# Editing a helical minibinder against a Salinarimonas response regulatory domain

Target, a response regulatory domain-containing protein from Salinarimonas (possibly one domain of it): MNTVLLVDADVIVRNQLAEFLRECGLRVVEASSAEEARTFLAEAALGIDVVLVDARLPGTETAFALRGFVASAHPEATVILAGSLDKAVDHAADLCEDGPDMPKPYDPKSVLDRIKRLRAERDRES

Starting binder, 64 residues: SRRKVALRLLERYRRQNVKARQVYLDAERASGSLSPAQARRLRGIERRLGQLPEDAEALRRAAQ

All structures and effects described here came from computation, and none was measured in an experiment.

The site spanned two target helices and the strand between them in sequence. One side offered nonpolar surface at Thr39, Phe40 and Leu46, edged by Glu36 and Glu43. The other was polar and mixed in charge, with Asn15, Glu19, Arg22, Arg27 and Glu30. The binder's first helix lay along the target's Glu36 to Glu43 stretch, while its second crossed the polar side and reached target Leu46.

Each step was made on the baseline, meaning the best design up to that point, and compared with it. Edits always refer to the binder.

## Step 1: D55N

Asp55, on the binder's second helix, formed a salt bridge with target Arg27 and rested against Leu46. With asparagine there, the design was a far poorer predicted binder and had no reliable bound pose. Asparagine keeps nearly the same shape but has no charge, so this design probably depended on the attraction to Arg27.

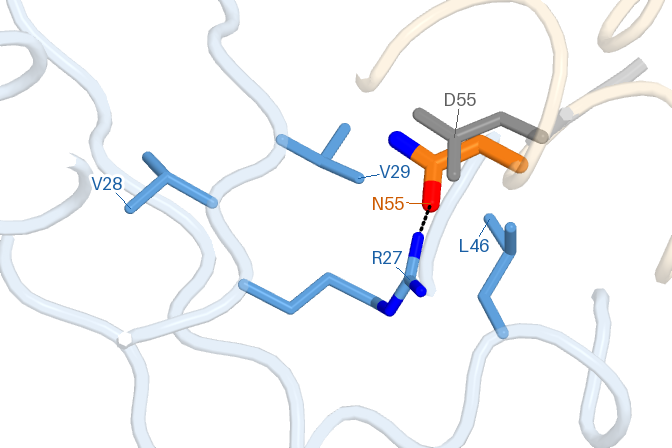
D55N near target Arg27, Val28, Val29 and Leu46, with the old side chain in gray, the new one in orange and target residues in blue. Dashes in these pictures mark polar contacts in a single prediction; some don't hold up in repeat predictions, and the text doesn't count them.

## Step 2: L9M

Leu9, on the binder's first helix, sat against target Glu36, Thr39 and Phe40. Methionine made a much poorer predicted binder, which could not be placed on the target with confidence. Both residues are hydrophobic, so shape may have mattered, with a longer, flexible chain fitting less well than a compact, branched one.

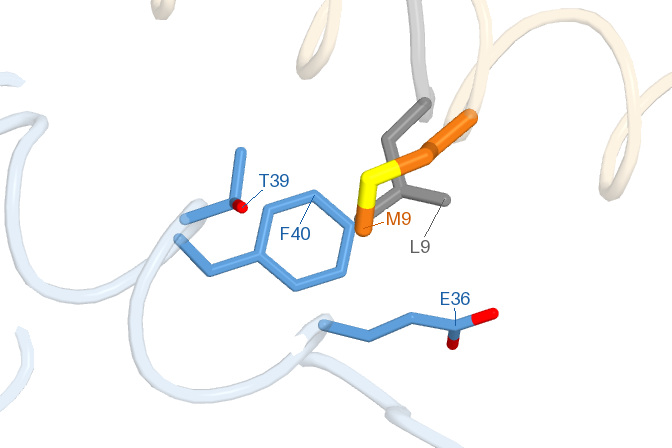
L9M beside target Glu36, Thr39 and Phe40.

## Step 3: D55Y

Tyrosine replaced binder Asp55, the partner of target Arg27 and neighbour of Leu46. The result was a far poorer predicted binder, with no trustworthy contacts to inspect. An aromatic ring can stack on arginine, but here it apparently did not substitute for a small acidic group.

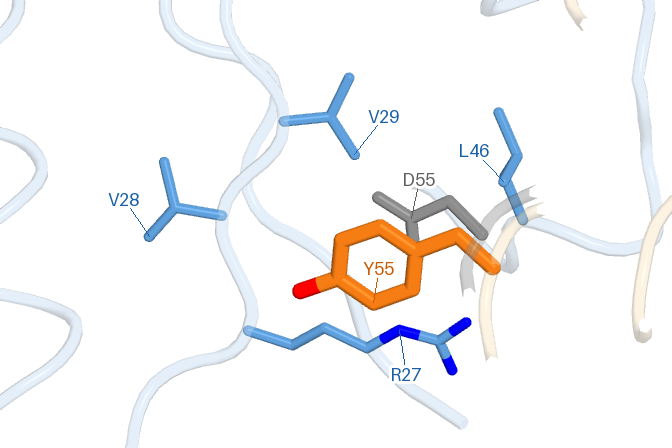
D55Y with target Arg27, Val28, Val29 and Leu46.

## Step 4: A6R

Ala6, on the binder's first helix, lay against target Glu43. The arginine variant was a much poorer predicted binder, and its position on the target was uncertain. Although arginine complements glutamate in charge, an alanine in contact usually means that the helices approach closely, so there was probably too little room.

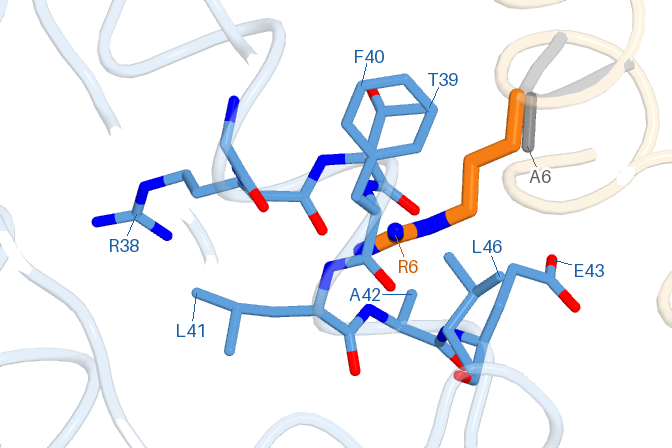
A6R laid onto the baseline pose, among target residues including Thr39, Phe40, Ala42 and Glu43.

## Step 5: L59K

Leu59, late in the binder's second helix, touched target Glu43 and Leu46. Changing it to lysine gave a far poorer predicted binder without a well-defined complex. Any attraction to Glu43 seemingly failed to repay the loss of a hydrophobic partner for Leu46.

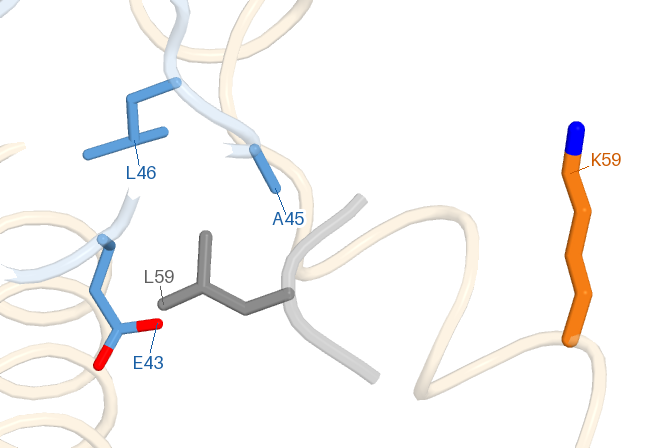
L59K superimposed on the baseline pose, near target Glu43, Ala45 and Leu46.

## Step 6: D55W

This edit put tryptophan where binder Asp55 met target Arg27 and Leu46. It was a far poorer predicted binder, and no dependable pose emerged. Bulk may have contributed, but the similarly sized asparagine had also failed to replace aspartate, leaving lost charge as the simplest shared explanation.

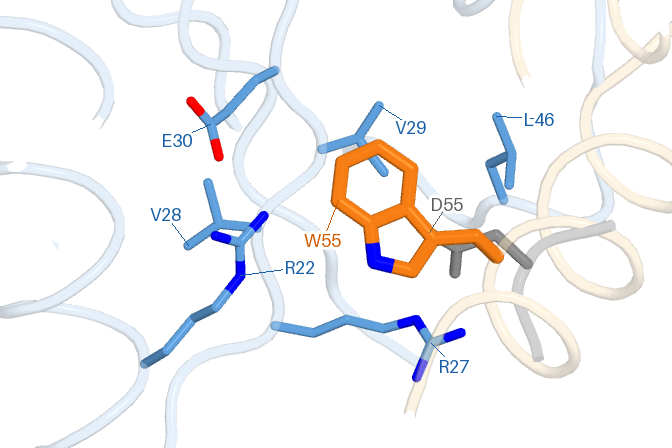
D55W laid onto the baseline pose, with target Arg22, Arg27 through Glu30, and Leu46.

## Step 7: L9V/R12W/A58W

Binder Leu9 contacted target Glu36, Thr39 and Phe40, and binder Arg12 formed a salt bridge with Glu36. On the binder's second helix, Ala58 only grazed target Ala45. Together the edits produced a much poorer predicted binder with no credible placement. A smaller side chain at position 9, a lost ion pair or the added tryptophan bulk could each have been responsible.

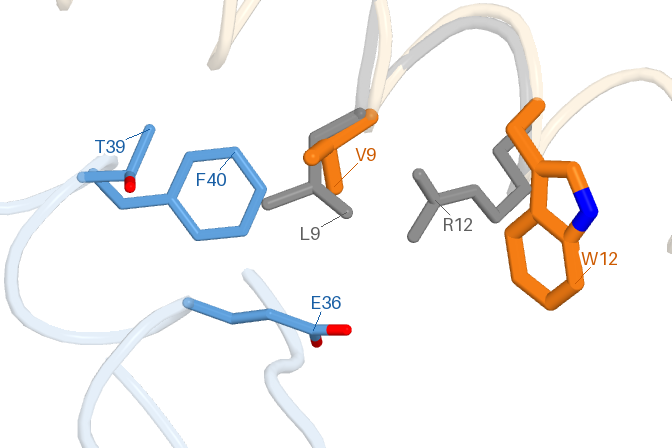
L9V and R12W overlaid on the baseline pose, beside target Glu36, Thr39 and Phe40.

## Step 8: R40M

Arg40, on the binder's second helix, had no lasting contact with the target. The methionine variant was a better predicted binder and became the baseline. Met40 made no steady contact either, so the contacts did not explain the gain. An indirect effect, such as less charge repulsion along this arginine-rich helix, was one possibility.

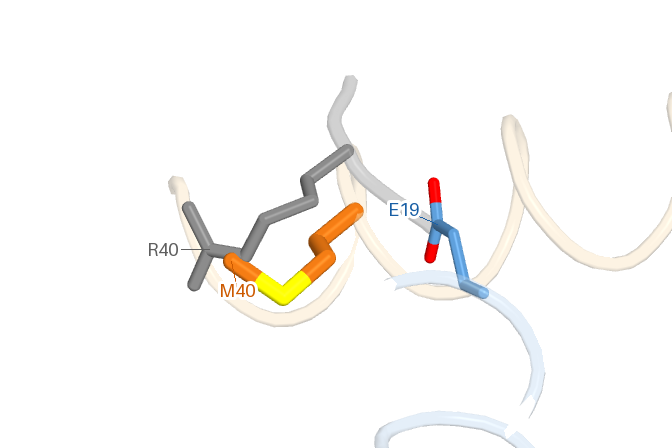
R40M shown with target Glu19.

## Step 9: A6V/L10M/L59R

Binder Ala6 touched target Glu43, binder Leu10 leaned on target Phe40, and binder Leu59 met target Glu43 and Leu46. Against the Met40 baseline, this combination was a far poorer predicted binder and lacked a reliable pose. Positions 6 and 59 had already proved sensitive, which made them plausible causes, but no single edit could be blamed.

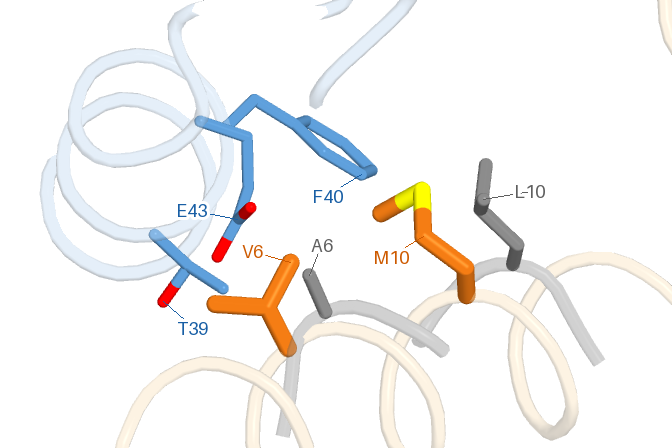
A6V and L10M laid onto the baseline pose, with target Thr39, Phe40 and Glu43.

## Step 10: D55S

In this baseline, binder Asp55 still paired with target Arg27. Serine made the design a much poorer predicted binder, whose docking was uncertain. Being small and polar was evidently not enough in this background, again suggesting a reliance on the salt bridge.

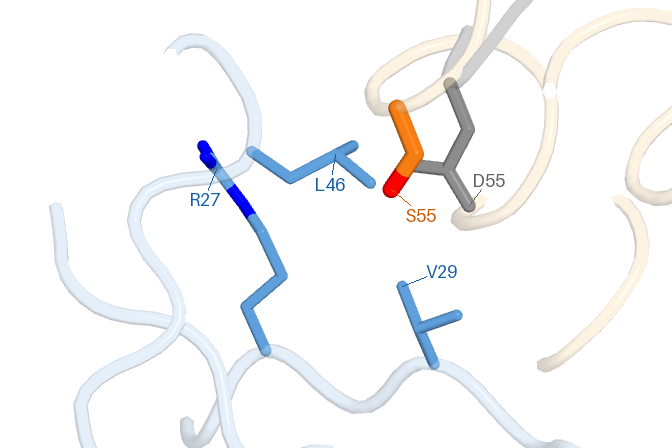
D55S near target Arg27, Val29 and Leu46.

## Step 11: Y13D/R43Q/A62L

Tyr13, on the binder's first helix, hydrogen-bonded to target Ser32 (both side chain and backbone) and Glu36, and also lay against Glu36. On the binder's second helix, Arg43 had no persistent contact and Ala62 just brushed target Ala45.

The variant was a far poorer predicted binder, with no convincing bound arrangement. Y13D was the likeliest cause, since it removed the ring and hydroxyl and put an acid near Glu36, but it was not tested alone.

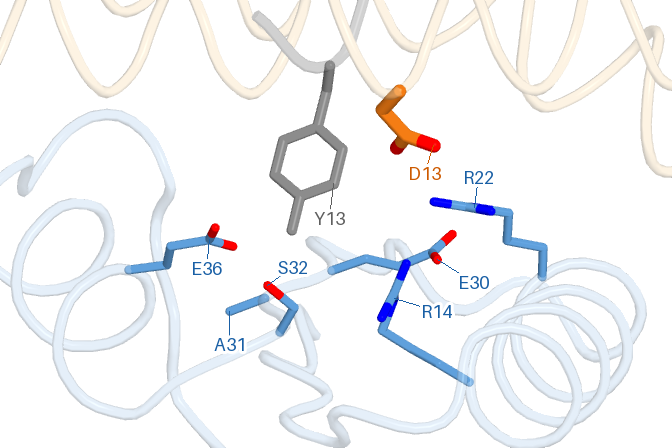
Y13D among target residues including Glu30, Ala31, Ser32 and Glu36.

## Step 12: L9I

Binder Leu9, nestled against target Glu36, Thr39 and Phe40, was exchanged for its isomer. This gave a better predicted binder, and Ile9 joined Met40 in the baseline. Isoleucine touched the same target residues, so no new partner accounted for the gain. It may have fitted subtly better in this background while keeping leucine's size and the branching that methionine lacked.

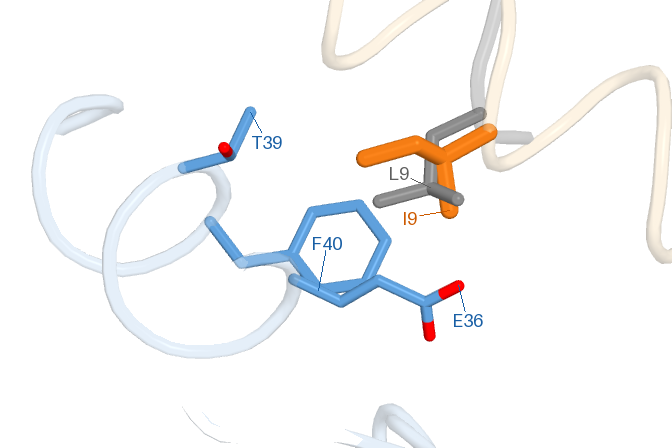
L9I against target Glu36, Thr39 and Phe40.

## Step 13: A6V/E11R/R48Y

On the binder's first helix, Ala6 now rested on target Phe40, while Glu11 had no regular partner. Binder Arg48, on the second helix, touched target Asn15 and formed a salt bridge with Glu30, close to the like charge of target Arg22.

A much poorer predicted binder resulted, and its pose could not be trusted. Crowding at position 6 and loss of the Glu30 pairing were both reasonable explanations, which this step could not separate.

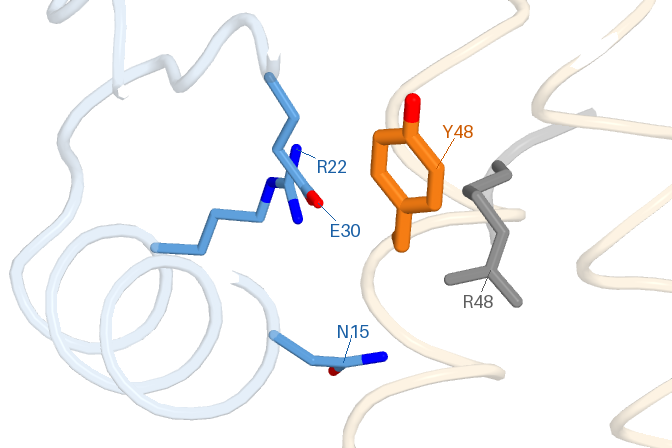
R48Y with target Asn15, Arg22 and Glu30.

## Step 14: R47T

Arg47, on the binder's second helix, lay across target Glu19 and Arg22 and formed a salt bridge with Glu19. The threonine version was a poorer predicted binder. Thr47 still hydrogen-bonded to Glu19, but the ion pair and packing were gone. A short, neutral side chain apparently did only part of arginine's job.

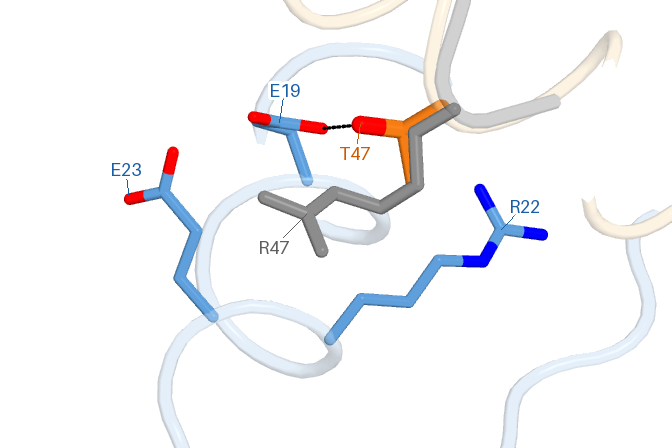
R47T near target Glu19, Arg22 and Glu23.

## Step 15: R48Q

Glutamine replaced binder Arg48, which contacted target Asn15 and paired with Glu30 near Arg22. The design was a far poorer predicted binder.

Gln48 hydrogen-bonded to target Arg22 and Glu30 and rested against Arg22. Binder Arg47 also gained a salt bridge to target Glu23, and binder Gln51 a hydrogen bond to the backbone of target Val28. The lost ion pair with Glu30, perhaps with the Asn15 contact, seemed to be worth more than these additions and the relief of repulsion combined.

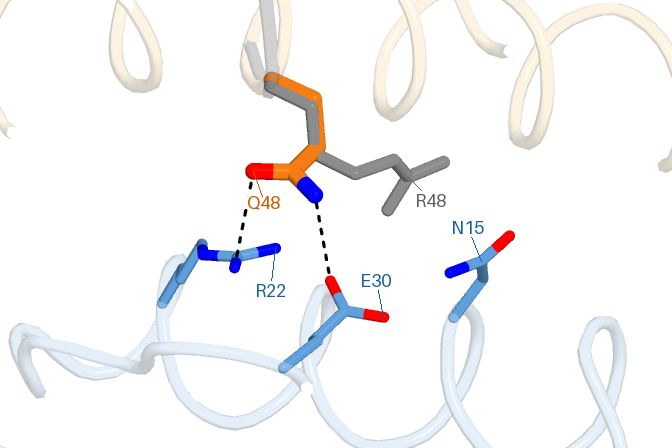
R48Q beside target Asn15, Arg22 and Glu30.

## Step 16: R2Q/P53A/D55S

Arg2, at the start of the binder's first helix, touched target Thr39. On its second helix, Pro53 had no stable target contact, and Asp55 paired with target Arg27 and touched Leu46. The combination was a better predicted binder, and all three edits entered the baseline.

Gln2 lay against target Ala42, and Ser55 hydrogen-bonded to Arg27. Binder Gln51 gained packing against Arg27 and a hydrogen bond to the backbone of target Leu26. Binder Arg48 settled against target Arg22, while binder Arg47 lost its packing with target Glu19 but kept the salt bridge.

D55S alone had been very damaging in step 10, so its surroundings mattered. Replacing proline with helix-favoring alanine may have let the second helix sit differently and depend less on Asp55. However, no edit was isolated in this background, which had also acquired Ile9 since that step.

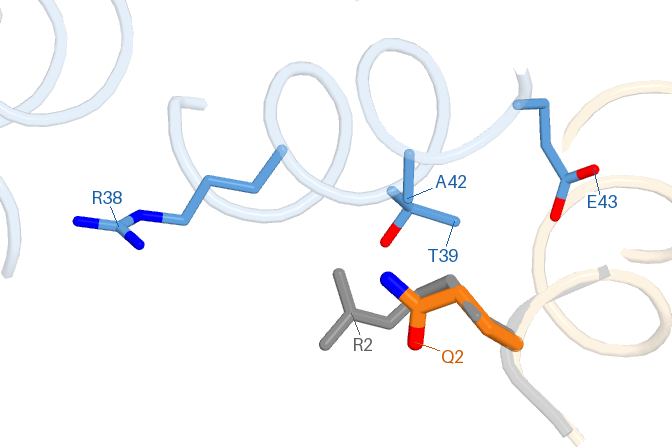
R2Q with target Arg38, Thr39, Ala42 and Glu43.

## Step 17: I9L

Binder Ile9, in contact with target Glu36, Thr39 and Phe40, was returned to leucine. The variant was a comparable predicted binder, so the baseline kept Ile9. Leu9 had the same partners, while binder Ala6 shifted from target Phe40 to Glu43. Isoleucine's earlier advantage therefore appeared to depend on the rest of the sequence.

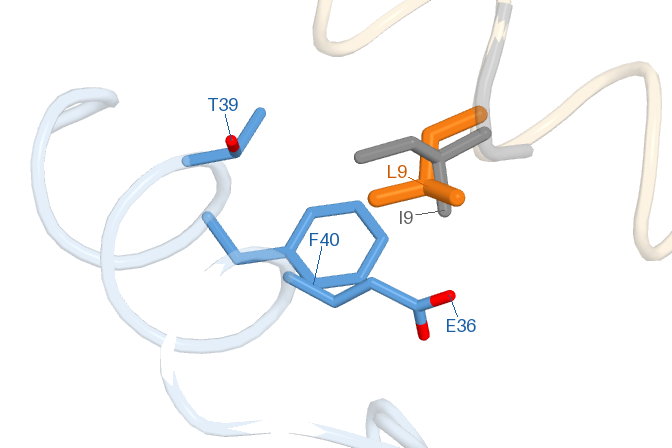
I9L next to target Glu36, Thr39 and Phe40.

## Step 18: A6R

Arginine was introduced at binder Ala6, which in this baseline lay against target Phe40. It gave a far poorer predicted binder with no reliable pose. Matching results in two backgrounds supported the idea that this spot was too tight for a long, charged side chain.

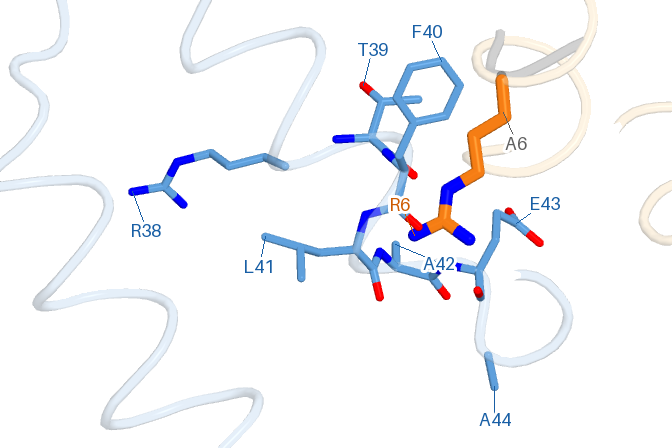
A6R laid onto the baseline pose, alongside target Arg38 through Ala44.

## The resulting design

The best design came from step 16 and carried R2Q/L9I/R40M/P53A/D55S. It was a far better predicted binder than the start, with a confidently modelled interface.

Final sequence: SQRKVALRILERYRRQNVKARQVYLDAERASGSLSPAQAMRLRGIERRLGQLAESAEALRRAAQ

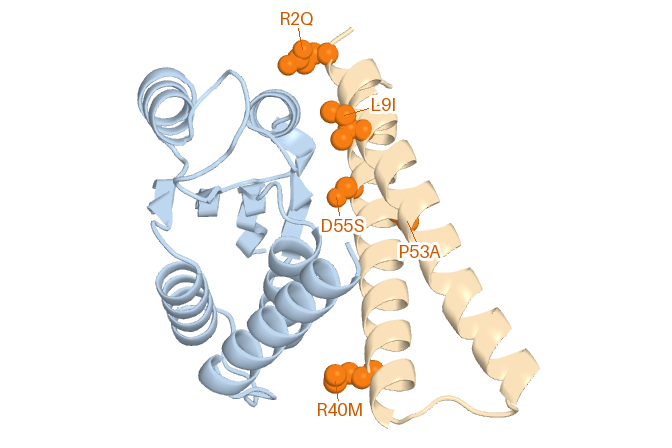
The whole final complex, with the target in pale blue, the binder in pale orange and side chains that differ from the start as orange spheres.

## What this target wants from a binder

On the binder's first helix, the predictions favored close nonpolar packing around target Thr39 and Phe40, with alanine at position 6 and isoleucine or leucine at 9, supported by Val5 and Leu10. Polar contacts framed this patch: binder Arg3 paired with target Glu43, binder Arg12 with target Glu36, and binder Tyr13 hydrogen-bonded to target Ser32 and Glu36. These supporting and framing residues were never edited alone.

On the second helix, the predictions favored arginines at 47 and 48 for target Glu19 and Glu30, and leucine at 59 for target Leu46. Target Arg27 appeared to need an acidic or well-supported polar partner. Binder Asp55 filled that role at first. In the final model, binder Glu54 supplied the salt bridge and Ser55 a hydrogen bond, while binder Gln51 bonded to target Arg22 and the backbone of Leu26 and Val28. Methionine was also favored over arginine at binder position 40, despite making no steady contact.

The predictions disfavored arginine at binder position 6, methionine at 9, lysine at 59, aromatic rings at 55, and shorter neutral residues at 47 or 48. Removing the charge at 55 was tolerated only alongside other edits, so a substitution there should be judged in the design that will carry it.